The starting design is an antibody Fv set against the FDX-ACB domain of mitochondrial phenylalanine–tRNA ligase from Dictyostelium discoideum. All structures and binding outcomes here come from a prediction model, and none is measured in an assay.

Target: SKYPSCFKDVSFWLEDEENFHENKFYEFVRESCGDLVERVDLVDNFTNKKLNKTSHCYRIYYRSMDRNLTNEEIDILQFNLREKLENHLSVKLR

Starting design: VH: EVQLVESGGVLVKPGGSLKLSCAASGFTFSDYAMSWVRQTPEKRLEWVATILPSGRATYYTDDVKGRFTVSRDNARNNLFLQMSHLRSEDTGIYYCSRENDDGALEFWGRGTTLTVSS VL: DIQMTQSPTSLSVSVGETVTITCRISENINTDVAWYQQKEGKSPQLLVYATDNLADGVPSRFSGSGSGTQYSLKINSLQSEDFGNYYCQHAYEFRYTFGGGTKVEIK

Predicted structure:
Amino acid sequence: SKYPSCFKDVSFWLEDEENFHENKFYEFVRESCGDLVERVDLVDNFTNKKLNKTSHCYRIYYRSMDRNLTNEEIDILQFNLREKLENHLSVKLR
Amino acid sequence: EVQLVESGGVLVKPGGSLKLSCAASGFTFSDYAMSWVRQTPEKRLEWVATILPSGRATYYTDDVKGRFTVSRDNARNNLFLQMSHLRSEDTGIYYCSRENDDGALEFWGRGTTLTVSS
Amino acid sequence: DIQMTQSPTSLSVSVGETVTITCRISENINTDVAWYQQKEGKSPQLLVYATDNLADGVPSRFSGSGSGTQYSLKINSLQSEDFGNYYCQHAYEFRYTFGGGTKVEIK
């Protein structure tokens, strides 16, 4: 695409580590944001061994093939994603 | 126990560069997100930058993007803020802080003073 | 951008009085708010995190509350060591915003 990409990060604690899989998050993002999602990367994966807590941070790259994306448009996508995320994947937003 | 000690603040002319450091002790440094916050002469608090535990993800307030870089050395328990193209508006006391799980700034250092003036 | 508006800017009160400091967020972003105290010549210190949780060592006369766009810090029976500046803060989407501060000083 000749239009620039931008990214937003989302980070959360896993509440059900045994049933969580990265592919579930990738599928959730695709279902929520559609063809505007170019790529999703895991950019931080941290486990606090003393507290037995694991945090993931994902970077979601947005790109359109036919226009520049506005900050307002991306903010709406990100807000809606965050609103559904905790219940859909059993995670706690950071 | 938890200690955060900032250093490197000095008088610098506009357009100059400077690197601030924060030495951490009393906790497992690599377990925590860390932030830089500055306090203006008017006593307002302004968030500057945050770096996640691995050091790979970094975030900046808009007016420092492209000029400031936050980094960390987890082996030596140091947090850094590399600053360039300094402006008079960057003047203030710079604190490093450790975030808790909820994003609150649980521990703060003593601060280091940066003055940007002709 | 999401803005935080903190009020009042200053309070002049006596020991033993109850004070309330309010912070409003420009959008309902379903976030948590933290509160900090800064005494003259000192670094800020965390009082409240996640809206209503007291940080370790903070006296029970402090309490936080709120939801949506309005959040408050309450100090019951203010003590002489409570004079200073107070700041609210949120962290939403890796952006951290502080309120403008409230100076609480002796009447």

Numbering is sequential along each chain. Binder residues carry VH or VL, and all others are the target's.

CDR-H2 lies across the target's strands, with VH Leu52 against Asp44 and Cys57, VH Pro53 against Phe46, and hydrogen bonds from VH Ser54 to Asp44 and VH Tyr59 to Asp9. VH Asp101 rests on Trp13 and pairs with Lys53. CDR-L3 spans helical Arg82 and the strand from Asp9 to Ser11. Each round mutates the baseline, the best design so far.

What do tyrosine in place of VH Pro53 and asparagine in place of VL Tyr92 do to binding? The old residues lie against Phe46 and Arg82, respectively.

Result: Predicted binding strengthens, and this becomes the baseline. VH Tyr53 keeps Phe46 and adds packing and a hydrogen bond with Arg94, while VL Asn92 only grazes the target. A ring with a polar tip plausibly suits these neighbors, though neither mutation is tested alone.

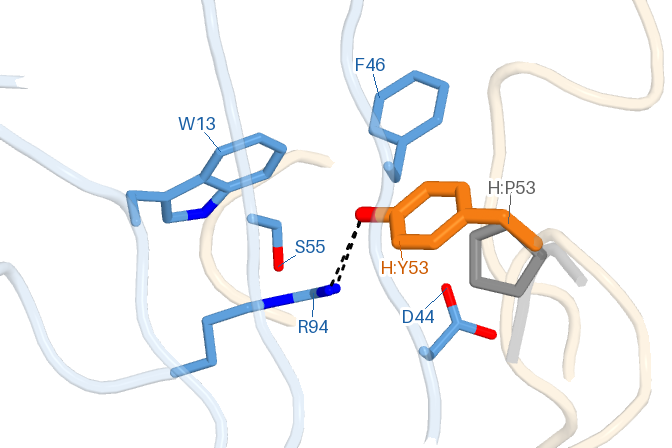
Tyrosine (orange) replaces VH Pro53 (gray), with target residues including Phe46 and Arg94 in blue. In every panel, a dashed line is a polar contact in that particular model; the text follows the consensus of the predictions, so the two can differ.

Should methionine in place of VH Arg56, with valine in place of VL Thr31, bind worse than the baseline? The arginine brushes Val43, Asp44 and Asn45; the threonine makes no lasting contact.

Result: Yes, it is predicted to bind worse. VH Met56 skims Val43 and Arg59, and VL Val31 stays clear. These contacts do not explain the drop.

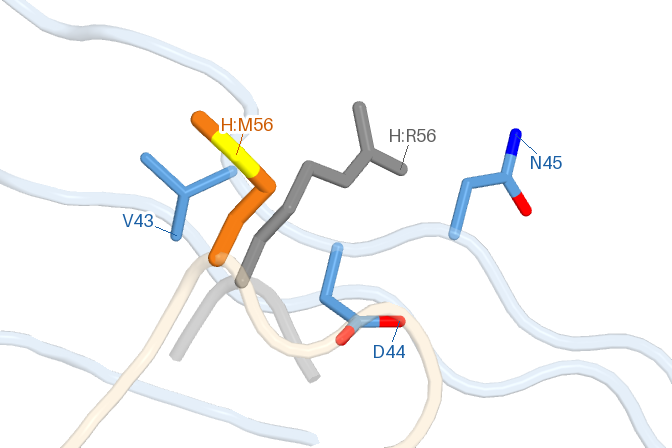
Methionine replaces VH Arg56, shown with Val43, Asp44 and Asn45.

Is a variant with histidine in place of VH Ser54, aspartate for VH Glu99, leucine for VL Asn28 and tyrosine for VL Glu93 the better binder? VH Ser54 hydrogen-bonds to Asp44, and VH Glu99 grazes Arg94. VL Glu93 pairs with Arg82 and bonds to Arg94 backbone to backbone, while VL Asn28 is unengaged.

Result: No, it is predicted to be far worse, and the model cannot place it reliably. Putting rings at two polar anchors is a possible cause.

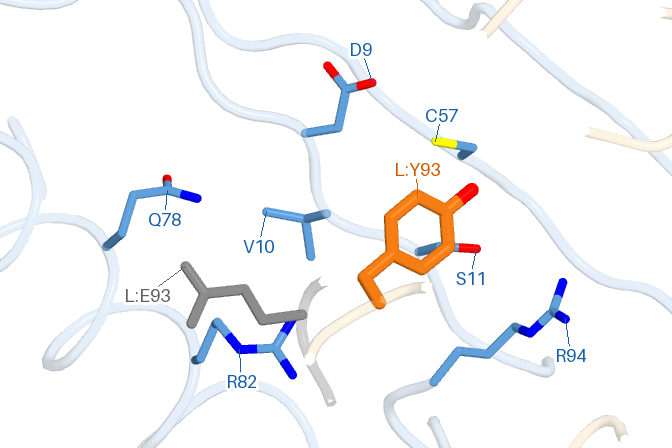
Tyrosine replaces VL Glu93, overlaid on the baseline pose with Ser11, Arg82 and Arg94.

Would proline in place of VH Leu52, aspartate for VH Gly103 and valine for VL Thr31 give a firmer hold? Only the leucine has steady contacts, with Asp44 and Cys57.

Result: No, the predicted hold is far weaker. Without a trustworthy pose, no single mutation can be blamed.

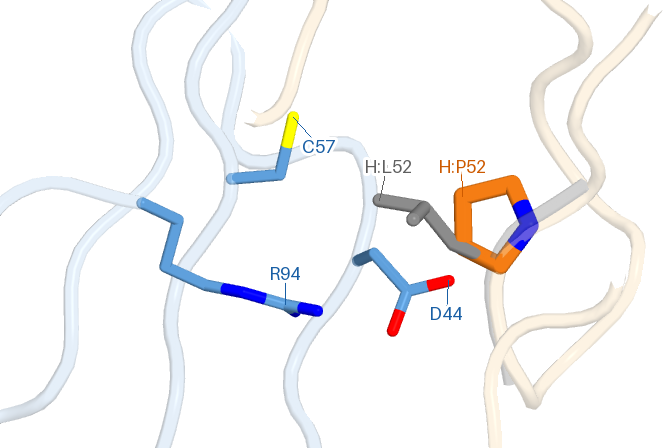
Proline replaces VH Leu52, overlaid on the baseline pose with Asp44, Cys57 and Arg94.

What follows from serine in place of VH Asp31, aspartate for VH Tyr53, asparagine for VH Arg56 and threonine for VL Ile29? The first two lie against Phe46, with the tyrosine also bonding to Arg94. The arginine is marginal, and the isoleucine is out of contact.

Result: Predicted binding weakens. VH Ser31 gains a hydrogen bond to Asn48. VH Asp53 keeps Phe46 and forms a salt bridge with Arg94, but sits near the similarly charged Asp44. That repulsion and the missing ring may outweigh the gains.

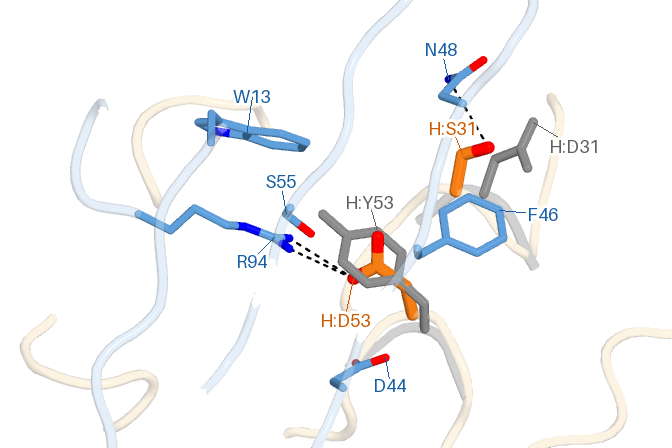
Aspartate replaces VH Tyr53 and serine replaces VH Asp31, shown with Asp44, Phe46, Asn48 and Arg94.

Should we expect worse binding from aspartate in place of VH Tyr53, proline for VH Arg56, glutamate for VH Asp101 and glutamine for VL Asn92? The tyrosine holds Phe46 and Arg94, and VH Asp101 holds Trp13 and Lys53. The other two touch only lightly.

Result: Yes, the prediction is worse. VH Asp53 again pairs with Arg94, and VL Gln92 bonds to Arg82. VH Glu101 keeps the Lys53 salt bridge, but the backbone bond to Trp13 goes, as does that from VH Ser54 to Asp44. A second loss with VH Asp53 suggests that charge cannot replace the ring.

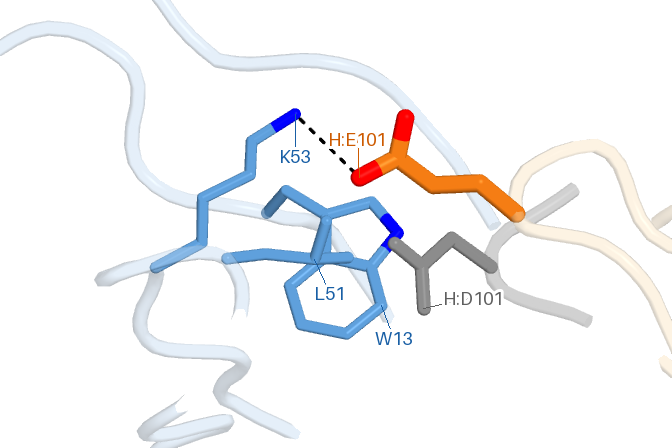
Glutamate replaces VH Asp101, shown with Trp13, Leu51 and Lys53.

Do tryptophan in place of VH Leu52, arginine for VH Ser54, histidine for VH Ala57 and lysine for VH Tyr59 make a better binder? The old residues meet, in order, Asp44 and Cys57, Asp44, Val43 (faintly), and Asp9.

Result: No, it is predicted to be comparable, so the baseline stays. In a shifted pose, VH Trp52 spreads from Ser11 to Arg94, VH Arg54 keeps a backbone bond to Asp44, and VH His57 takes over Asp9 as VH Lys59 lets go. The Lys53 salt bridge is lost, so gains and losses seem to cancel.

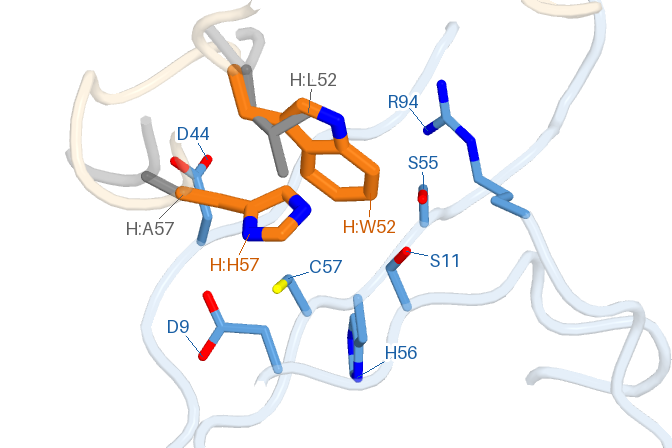
Tryptophan replaces VH Leu52 and histidine replaces VH Ala57, shown with Asp9, Ser11, Asp44, Cys57 and Arg94.

Would the binder grip more firmly with proline in place of VH Leu52, leucine for VL Ile29 and lysine for VL Asn30? VH Leu52 rests on Asp44 and Cys57, while neither VL residue has a steady partner.

Result: Yes, more firmly in the model, and all three carry forward. VH Pro52 just grazes Asp44, and VL Lys30 grazes Glu86. The gains appear elsewhere: VH Glu99 pairs with Arg94, and VL Glu93 reaches Val10 and the backbone of Ser11. The binder may seat better, and proline alone does not account for the fourth round's loss.

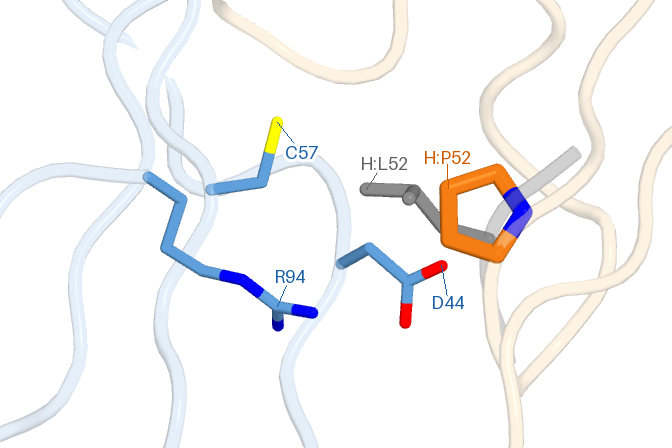
Proline replaces VH Leu52, shown with Asp44, Cys57 and Arg94.

How does binding respond to isoleucine in place of VH Arg56, glycine for VH Tyr59 and tyrosine for VL Phe94? The arginine skims Val43 and Asp44, VH Tyr59 bonds to Asp9, and the phenylalanine lies against Ser11 and Arg94.

Result: Predicted binding becomes much weaker, with no dependable pose. Unlike in the seventh round, Asp9 may be left without a substitute partner; the added hydroxyl could also crowd the interface.

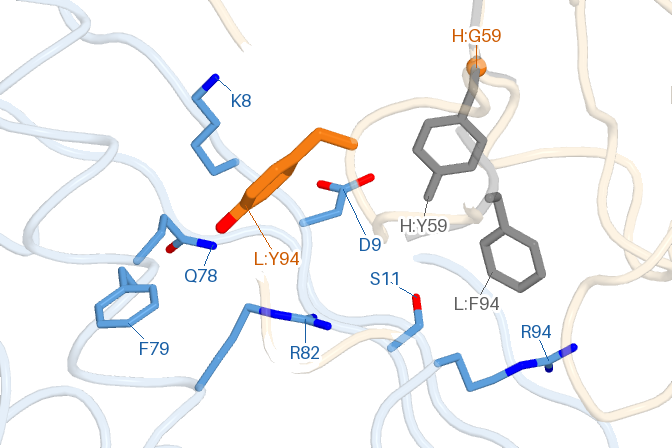
Tyrosine replaces VL Phe94 and glycine replaces VH Tyr59, overlaid on the baseline pose with Asp9, Ser11 and Arg94.

Should alanine in place of VH Asp31, asparagine for VH Ser54, serine for VL Ala91 and tyrosine for VL Glu93 bind worse? The first three touch Phe46, Asp44 and, lightly, Arg94. The glutamate ties together Val10, Ser11, Arg82 and Arg94.

Result: Yes, far worse by prediction, and the pose is uncertain. As in the third round, VH Ser54 and VL Glu93 change together, so either or both may be responsible.

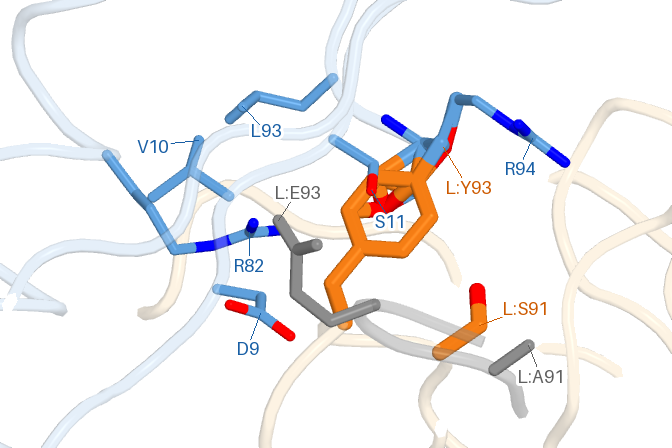
Tyrosine replaces VL Glu93 and serine replaces VL Ala91, shown with Val10, Ser11, Arg82 and Arg94.

Is the binder better with isoleucine in place of VH Tyr53, tryptophans for VH Tyr59 and VH Asp101, and histidine for VL Glu93? Between them, these hold Phe46, Arg94, Asp9, Trp13, Lys53, Ser11 and Arg82.

Result: No, it is predicted to be far worse. It lands on another surface, around Asn23, Tyr26 and Arg30, probably because so many anchors go at once.

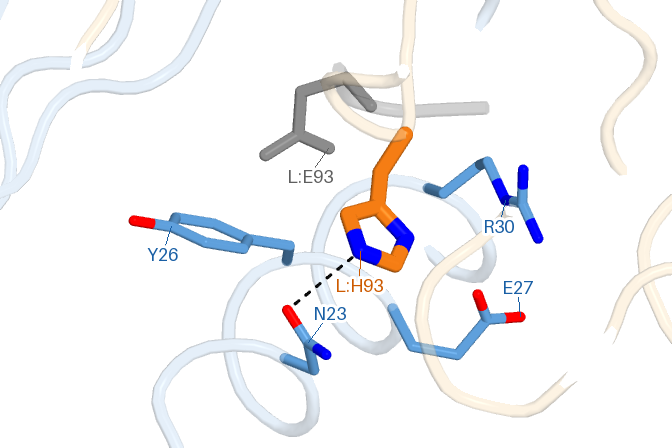
Histidine replaces VL Glu93, with the baseline overlaid on the variant's pose beside Asn23, Tyr26 and Arg30.

Would methionine in place of VH Arg56 and asparagine in place of VL Lys30 tighten the hold? The arginine brushes Val43 and Asp44, and the lysine brushes Glu86.

Result: No, the modelled hold is much looser. Both new residues remain marginal, but VH Ser54 loses its backbone bond to Asp44 and VL Glu93 stops packing against Ser11. The damage may be indirect.

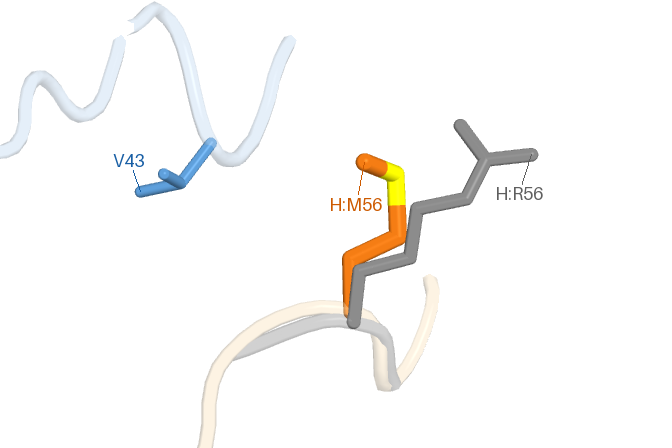
Methionine replaces VH Arg56, shown with Val43.

What is the consequence of methionine in place of VH Arg56, aspartate for VH Gly103 and valine for VL Thr31? Only the arginine reaches the target, lightly, at Val43 and Asp44.

Result: Predicted binding falls sharply. None of the new residues makes a firm contact. VL Asn92 gains a bond to Arg82, but VH Asp101 loses its Lys53 salt bridge, perhaps through a disturbed CDR-H3.

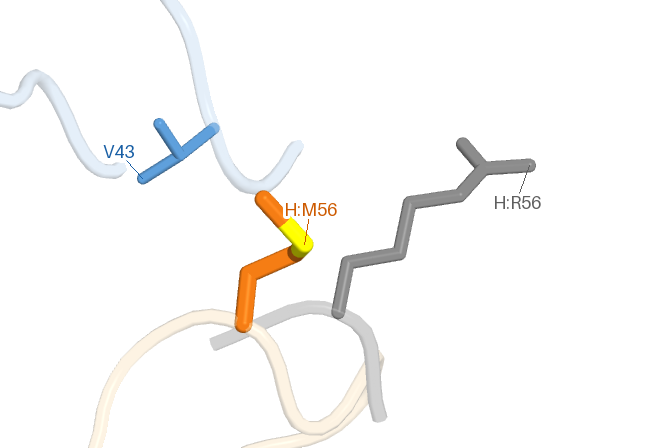
Methionine stands in for VH Arg56 beside Val43.

Should glutamines in place of VH Pro52 and VH Ser54, glycine for VH Ala57 and valine for VL Asn92 bind worse? The serine bonds to Asp44 through backbone and side chain; the others only skim the target.

Result: Yes, worse in the prediction. VH Gln52 bonds to Arg94, and VH Gln54 and VH Gly57 make backbone bonds to Asp44. However, the serine's side-chain bond is gone, and VL Glu93 releases Val10 and Ser11, which may cost more.

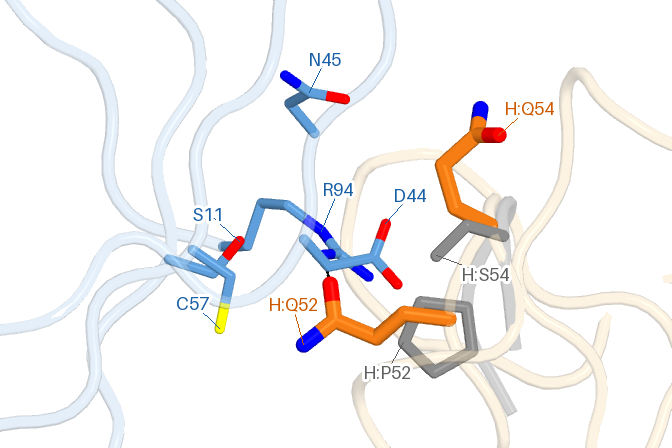
Glutamines replace VH Ser54 and VH Pro52, shown with Asp44, Cys57 and Arg94.

Do methionine in place of VH Arg56, isoleucine for VH Glu99, aspartate for VH Gly103 and arginine for VL Asp32 yield a better binder? The glutamate pairs with Arg94, VH Arg56 grazes Val43 and Asp44, and the others are unengaged.

Result: Yes, it is predicted to be better and becomes the baseline. VH Asp103 takes over the Arg94 salt bridge, and VH Asp102 gains one with Lys92. VL Arg32 bonds to the backbone of Leu93, despite the like charge of Lys92 nearby. VH Met56 and VH Asp103 also occur in losing variants, so context seems decisive: removing two nearby acids may let the new aspartate settle.

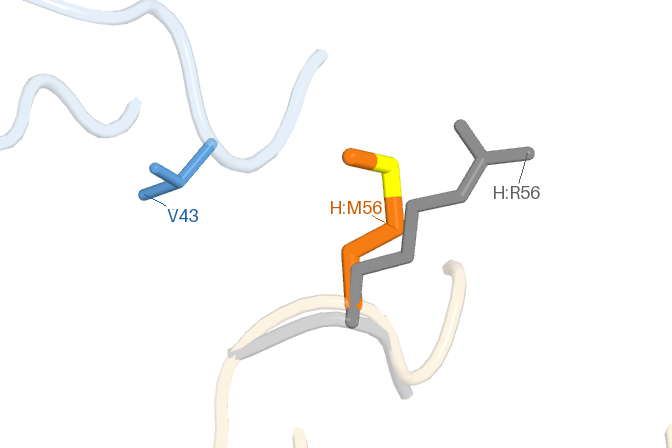
Methionine takes the place of VH Arg56 next to Val43.

Would asparagine in place of VL Lys30 and phenylalanine in place of VL Tyr96 hold more firmly? The lysine now pairs with Glu83, and the tyrosine has no steady contact.

Result: No, the predicted hold is about the same, and the baseline stays. Neither new residue engages the target, so the Glu83 salt bridge appears dispensable here.

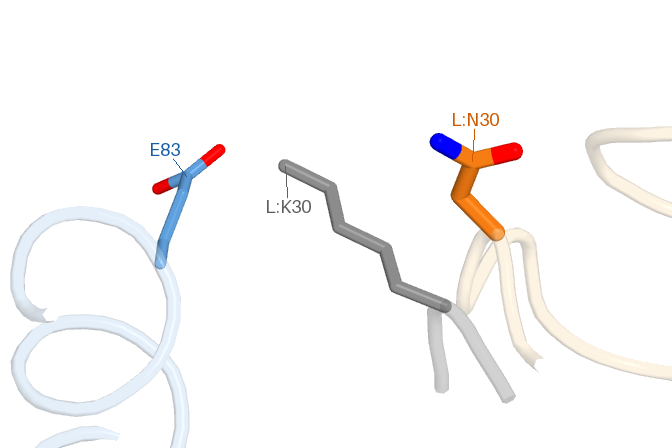
Asparagine replaces VL Lys30, shown with Glu83.

The best design overall comes from the fifteenth round, with a confidently modelled interface and far better predicted binding than the start. It carries VH Pro52, Tyr53, Met56, Ile99 and Asp103, and VL Leu29, Lys30, Arg32 and Asn92.

Final design: VH: EVQLVESGGVLVKPGGSLKLSCAASGFTFSDYAMSWVRQTPEKRLEWVATIPYSGMATYYTDDVKGRFTVSRDNARNNLFLQMSHLRSEDTGIYYCSRINDDDALEFWGRGTTLTVSS VL: DIQMTQSPTSLSVSVGETVTITCRISENLKTRVAWYQQKEGKSPQLLVYATDNLADGVPSRFSGSGSGTQYSLKINSLQSEDFGNYYCQHANEFRYTFGGGTKVEIK

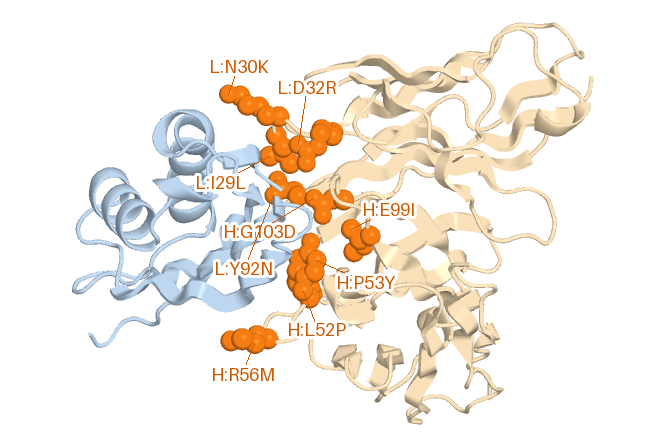
The whole final complex shows the target in pale blue, the binder in pale orange and the changed side chains as orange spheres.

What does this target want from a binder? The predictions favor acidic side chains facing its basic residues: VL Glu93 at Arg82, where it also bonds to Ser11, and VH Asp101, Asp102 and Asp103 at Lys53, Lys92 and Arg94. They favor rings along the strands, with VH Tyr53 bridging Phe46 and Arg94, VH Tyr59 bonding to Asp9, and VL Phe94 against Ser11 and Arg94. A small hydrogen-bonding residue at VH position 54 suits Asp44.

They disfavor a ring in place of VL Glu93, aspartate in place of VH Tyr53, and removing several anchors together. Every variant with valine at VL position 31 also loses, for no visible reason. Since mutations always come in groups, these preferences are inferences, and extra contacts seem to help only when the existing anchors stay seated or are replaced.